Side-chain replacements in a minibinder against an acetyltransferase

The target is ribosomal-protein-alanine acetyltransferase from Halieaceae, possibly a single domain of it.

Target sequence: MTLQPLTTAQAEKTLGALYVEETVPTLHFLVGLLSQPHYRAWSLVAEGHALGAIWYQCVEQQAELLDLRVSRGLRRSGYGRTLLKETLSVIGQDDVRTVDLEVRESNVSARSLYGKMGFELTGRRQNYYPLPTGEREDAILMSLTLQATEKLE

Starting binder: MRESFRRIRRRLRRGDPEAAHDELRDLYYEMRGEYGFGTERADDREYNELLREYHELLREIRRELRR

Modelled complex:
Amino acid sequence: MTLQPLTTAQAEKTLGALYVEETVPTLHFLVGLLSQPHYRAWSLVAEGHALGAIWYQCVEQQAELLDLRVSRGLRRSGYGRTLLKETLSVIGQDDVRTVDLEVRESNVSARSLYGKMGFELTGRRQNYYPLPTGEREDAILMSLTLQATEKLE
Amino acid sequence: MRESFRRIRRRLRRGDPEAAHDELRDLYYEMRGEYGFGTERADDREYNELLREYHELLREIRRELRR
């Protein structure tokens, strides 16, 4: 298993199976972001298959996690944690001080993962995510502060 | 959305970068909700143009906050 950077062409070719579910954000939307200099993406690959993908942006020492996706059959197998952990290591090498994200209030599994990785609650956006019923669900905002070794100098 | 960008730039020019930052953050979440959820039939070119403006303004605001 290796963490591999994604290009636009590779993402469309290799991630279709990962994004077969109709969920947001869509693969088309995410791939479009790679045309911008601030966005990066990685895939976790084994035996030529993408097991998961992670997308984020970096602007002025702050990063935002946009999507973390693991193949439906492989969820709860630790791959999400691995993908996130490896990506945070890469982000930490780029002089980034904070990593932010938003997540559906109802997504208890993702919230638990983020909490275990050190993300802390920073806020809430009421009625942010649409639901199939026509109603809306809150987004939970979380942030991770990355420790810079330079403050010891 | 373009009218919101103009309002935020005006806030920044008037010397209130903290308010401009808060307002831009709110606009960003609106943009994410409208375009990032995949349920909107947004033009990729339109969103890319909005993102460029967002990133330019965000950079300007954060530089002012460091002064």

The structures here are computed rather than measured, so every effect on binding is a prediction.

1. Problem: What happens when the starting binder takes Y to K at position 29, D to Q at position 44 and H to S at position 55? Solution: Computed binding goes down, and the starting design remains the incumbent. Binder Y29 lies against target E102, R125, Y128 and L141, D44 hydrogen-bonds to target H28, and H55 rests on target H38 and Y39. Losing two rings may be the cost, but the new design cannot be placed reliably.

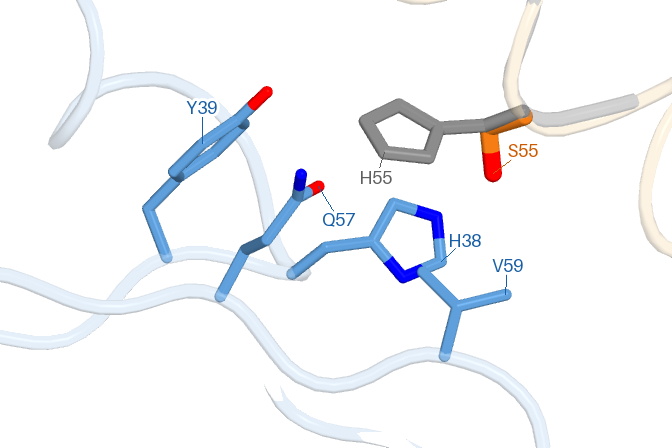
H to S at position 55, overlaid on the earlier pose near target H38, Y39 and Q57, with the old side chain gray, the new orange and the target blue. Each close-up shows one of several predicted models, with close polar atoms joined by dashes; the discussion ignores those that don't recur across predictions.

2. Problem: How does the binder fare with F to Y at position 37 and N to L at position 48? Solution: The pair is predicted to improve binding and becomes the incumbent. The new tyrosine, on the second helix, keeps target Y128 and Y129 but leaves V24 and P130, while the leucine gives up hydrogen bonds to target Q36. The gain may come from the binder's loop, where G38 now hydrogen-bonds to target T26 and A42 meets target F29.

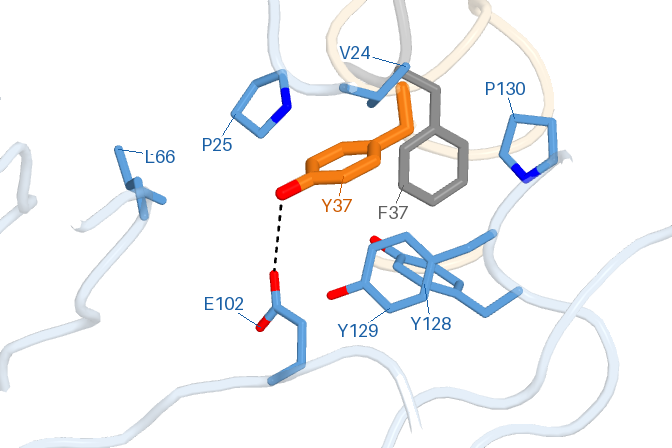
F to Y at position 37, with target V24, Y128, Y129 and P130.

3. Problem: What does Y to F at position 29 do? Solution: Computed binding is essentially unchanged, and the incumbent stays. Both rings sit against target E102, R125 and Y128, suggesting that the hydroxyl adds little.

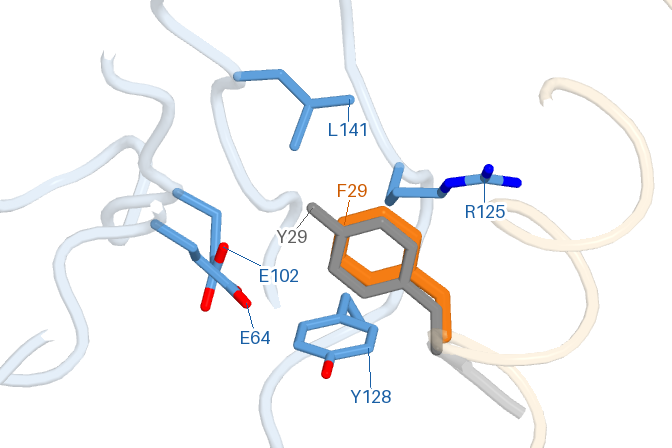
Y to F at position 29, with target E102, R125 and Y128.

4. Problem: What follows from Y to L at position 29, G to L at position 38 and R to K at position 66? Solution: The calculation disfavors the set, so it is dropped. Binder L29 keeps target R125 and Y128 but misses E102. Binder L38 reaches target Y128 and Y129, while the backbone hydrogen bonds to T26 disappear. Binder K66 retains the salt bridge to target E60 but loses Q61. Any of these losses could matter.

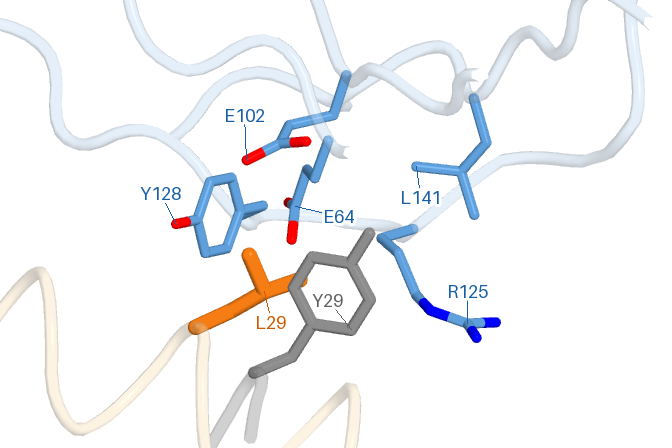
Y to L at position 29, with target E102, R125 and Y128.

5. Problem: How do D to Y at position 26 and R to N at position 59 affect the incumbent? Solution: They are expected to hurt greatly and are discarded. Binder D26 forms a salt bridge with target R125, and binder R59 lies along target E60. Neutral replacements remove charges that complement the target, which may be why no dependable binding arrangement emerges.

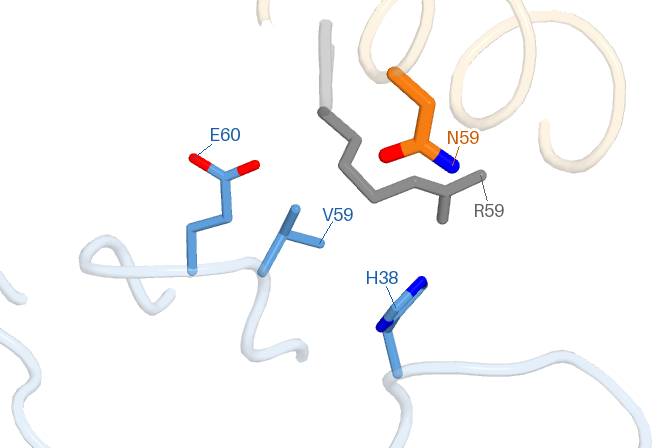
R to N at position 59, with target H38, V59 and E60.

6. Problem: What is the effect of G to L at position 36? Solution: It is predicted to impair binding, and the incumbent stands. The glycine has no lasting contact, whereas leucine meets target P25 and F29. However, the binder shifts, losing hydrogen bonds from its G38 to target T26 and from its H55 to target Y39. In this setting, the added bulk seems to cost more than it brings.

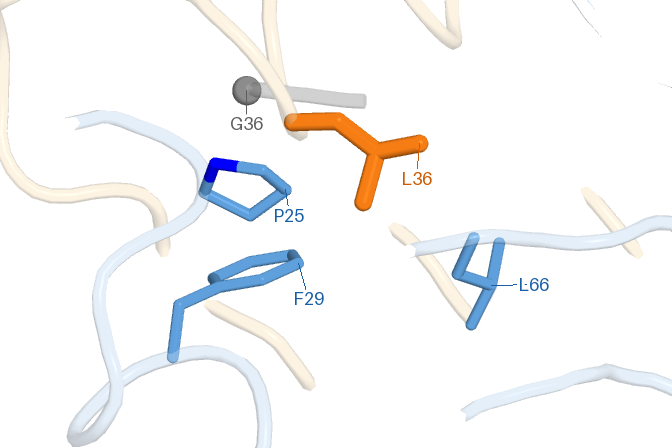
G to L at position 36, with the old binder overlaid on the new pose near target P25 and F29.

7. Problem: What comes of E to R at position 40, H to F at position 55 and R to A at position 63? Solution: Computed binding falls sharply, leaving the incumbent in place. Binder E40 only grazes the target, but H55 hydrogen-bonds to target Y39 and Q57, and R63 pairs with target E60. Phenylalanine and alanine cannot supply those polar interactions, a plausible cause, though the new complex is too uncertain to inspect.

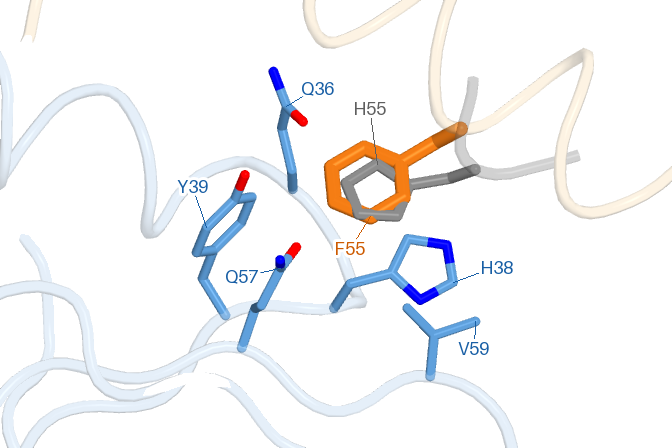
H to F at position 55, with target H38, Y39 and Q57.

8. Problem: Where do Y to H at position 29, L to E at position 51 and R to N at position 59 lead? Solution: The design is strongly disfavored by the calculation and set aside, with its placement unresolved. It puts a smaller, more polar ring by target Y128, brings a charge near target L33 and Y39, and removes the arginine beside target E60. These effects cannot be separated.

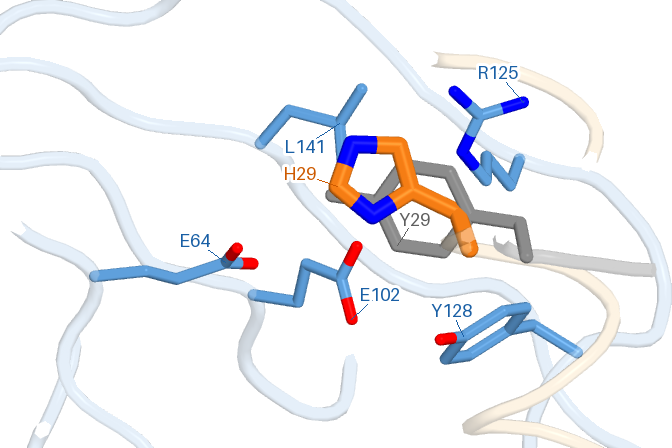
Y to H at position 29, with target E102, R125 and Y128.

9. Problem: What about Y to H at position 37, T to A at position 39 and L to S at position 48? Solution: A large loss of binding is predicted, so the incumbent holds. Binder T39 and L48 make only glancing contacts, while Y37 leans on target Y128 and Y129. Shrinking that ring is a reasonable suspect, but there is no trustworthy model of the complex to confirm it.

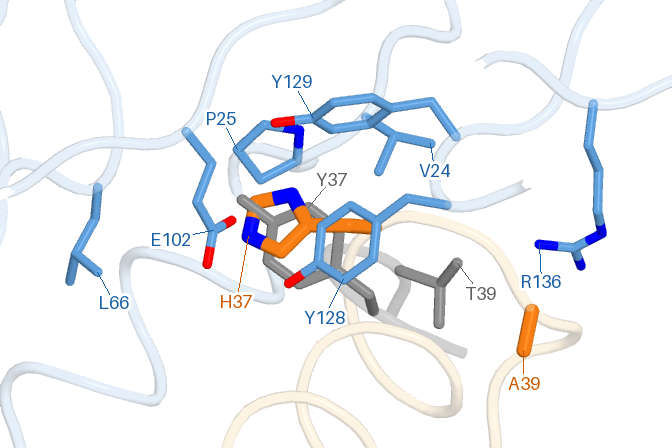
Y to H at position 37 and T to A at position 39, with target V24, Y128 and Y129.

10. Problem: What results from Y to F at position 29, R to K at position 32 and R to I at position 59? Solution: Computed binding goes up, and all three are carried forward. Binder F29 adds target L141, K32 preserves the salt bridges to target E64 and E102, and I59 trades target E60 for the nonpolar V59. Closer hydrophobic contact may outweigh the loop's lost hydrogen bonds to target T26. Since the phenylalanine alone is neutral in design 3, the gain probably needs at least one of its companions.

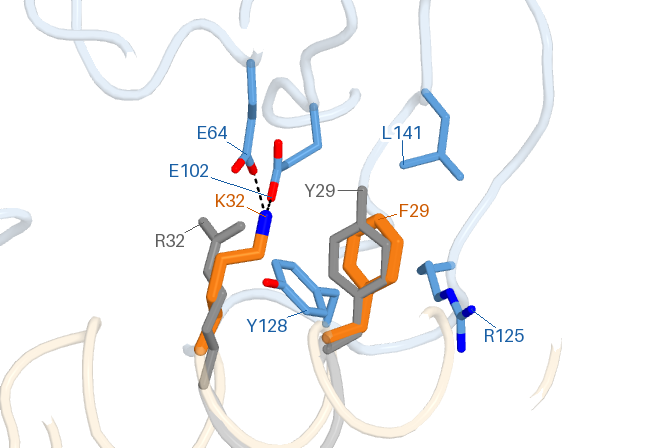
Y to F at position 29 and R to K at position 32, with target E64, E102, Y128 and L141.

11. Problem: How does the incumbent respond to R to Y at position 25, Y to T at position 47 and I to F at position 59? Solution: These replacements are expected to hurt badly and are not kept. Removing binder R25 should ease repulsion from target R125, but the design also removes the ring against target F29 and enlarges the side chain against target V59. With no credible docking geometry, the cause stays open.

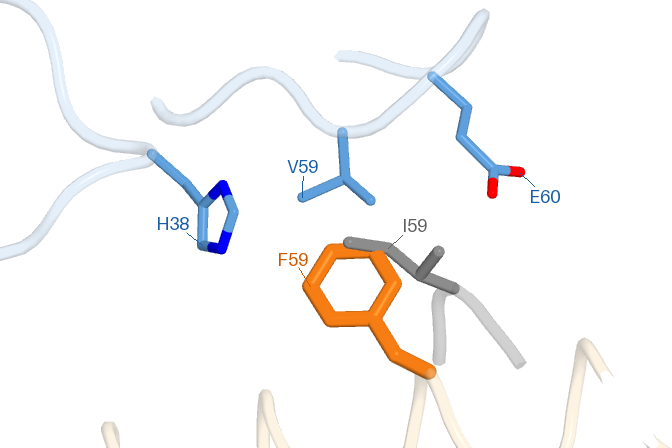
I to F at position 59, with target H38, V59 and E60.

12. Problem: What does D to Y at position 26 do by itself? Solution: It is predicted to impair binding, and the aspartate stays. Tyrosine still touches target R125, but the salt bridge is gone. This site appears to prefer an opposite charge to a ring, consistent with design 5.

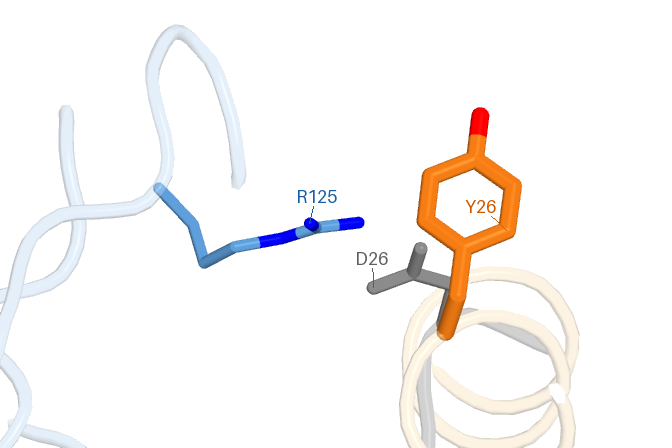
D to Y at position 26, with target R125.

13. Problem: How does Y to K at position 37 fare? Solution: Computed binding goes down, so tyrosine is retained. Lysine touches target P25 and forms a salt bridge with D67, but abandons V24, Y128 and Y129. The new charge pair apparently cannot replace a broad ring against these largely nonpolar surfaces.

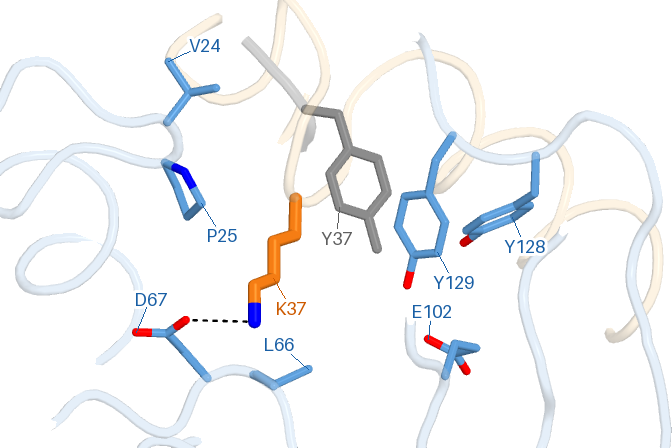
Y to K at position 37, with target V24, D67, Y128 and Y129.

14. Problem: What changes with G to A at position 33? Solution: The calculation favors it, making this design the incumbent. Glycine scarcely reaches target Y128, whereas alanine's methyl group settles against it. Filling that gap probably helps, and alanine may also steady the binder's second helix.

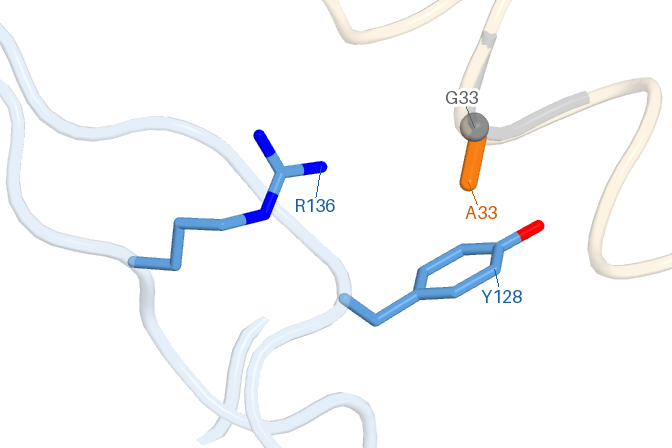
G to A at position 33, with target Y128 and R136.

15. Problem: What is the effect of R to S at position 41? Solution: Predicted binding is about level, and the replacement is not adopted. Neither side chain at this binder loop position makes sustained contact with the target.

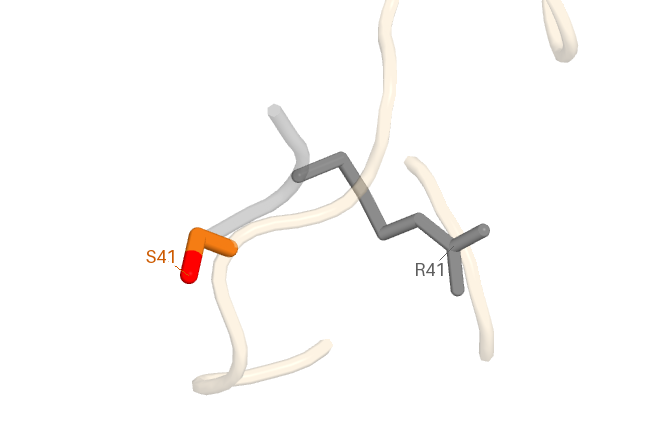
R to S at position 41, with no target residue near enough to draw.

16. Problem: What happens with G to L at position 36, A to G at position 42 and D to L at position 44? Solution: Together they are expected to help, and they join the incumbent. Binder L36 meets target P25 and F29, G42 brushes target F29, and L44 exchanges a hydrogen bond to target H28 for contact with H28, F29 and G32. Binder Y47 and L48 also reach target L33, suggesting a more continuous hydrophobic patch. The leucine at 36 is disfavored alone in design 6, so its value may depend on the other replacements, here or earlier.

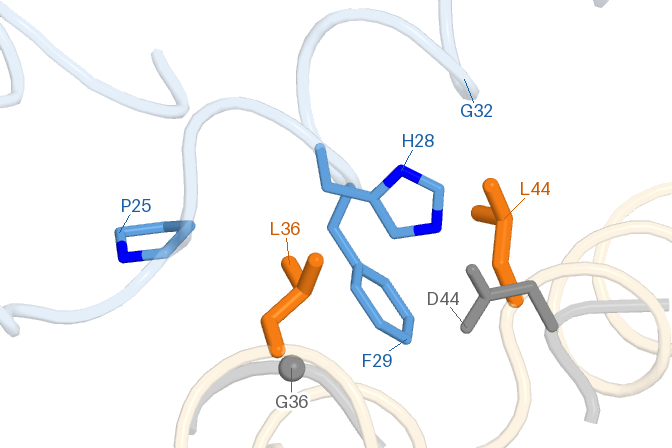
D to L at position 44 and G to L at position 36, with target P25, H28, F29 and G32.

17. Problem: What does L to V at position 51 do? Solution: Computed binding hardly moves, and leucine stays. The shorter valine only skims target Y39, where leucine rests against it, so this contact seems to tolerate some loosening.

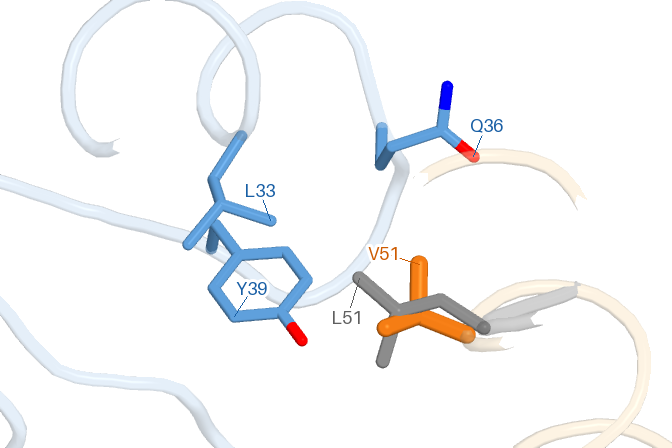
L to V at position 51, with target L33, Q36 and Y39.

Design 16 is the best overall. It combines the replacements from designs 2, 10, 14 and 16, and is predicted to bind far better than the starting binder, with a confidently modelled interface.

Final binder: MRESFRRIRRRLRRGDPEAAHDELRDLYFEMKAEYLYGTERGDLREYLELLREYHELLIEIRRELRR

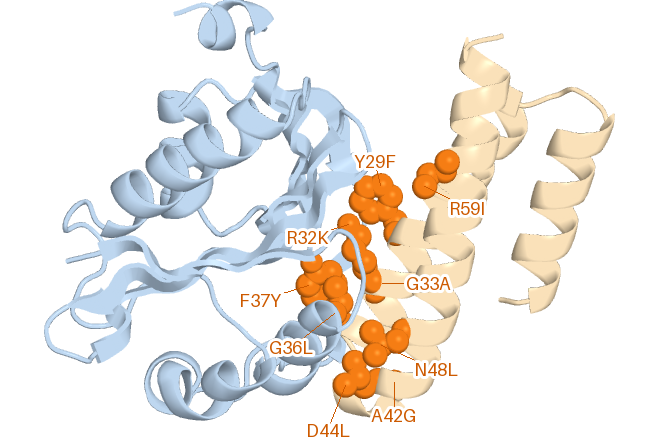
The final complex, with the target pale blue, the binder pale orange and side chains that differ from the start as orange spheres.

What does this target want from a binder? On the binder's second helix, the predictions favor aromatic rings at 29 and 37 and an alanine at 33, all against target Y128. They favor an acid at 26 for target R125, and the leading designs keep a positive charge at 32 for target E64 and E102, with Y28 hydrogen-bonding to target Q57 and E64.

The favored design also covers the target helix bearing F29 and L33 with binder L36, L44, Y47 and L48, a group whose members are not individually shown to help. Along the third helix, it holds H55 against target H38, Y39 and Q57, aliphatic side chains at 58 and 59 against target V59, and arginines at 62 and 66 beside target E60. Binder positions 41 and 51 tolerate the smaller residues tried.

The predictions argue against trading the acid at 26 for a ring, trading the ring at 37 for lysine, or adding bulk at 36 alone in the earlier setting. Replacing H55, or putting nonaromatic or more polar residues at 29, also looks risky, though that evidence comes only from combined replacements.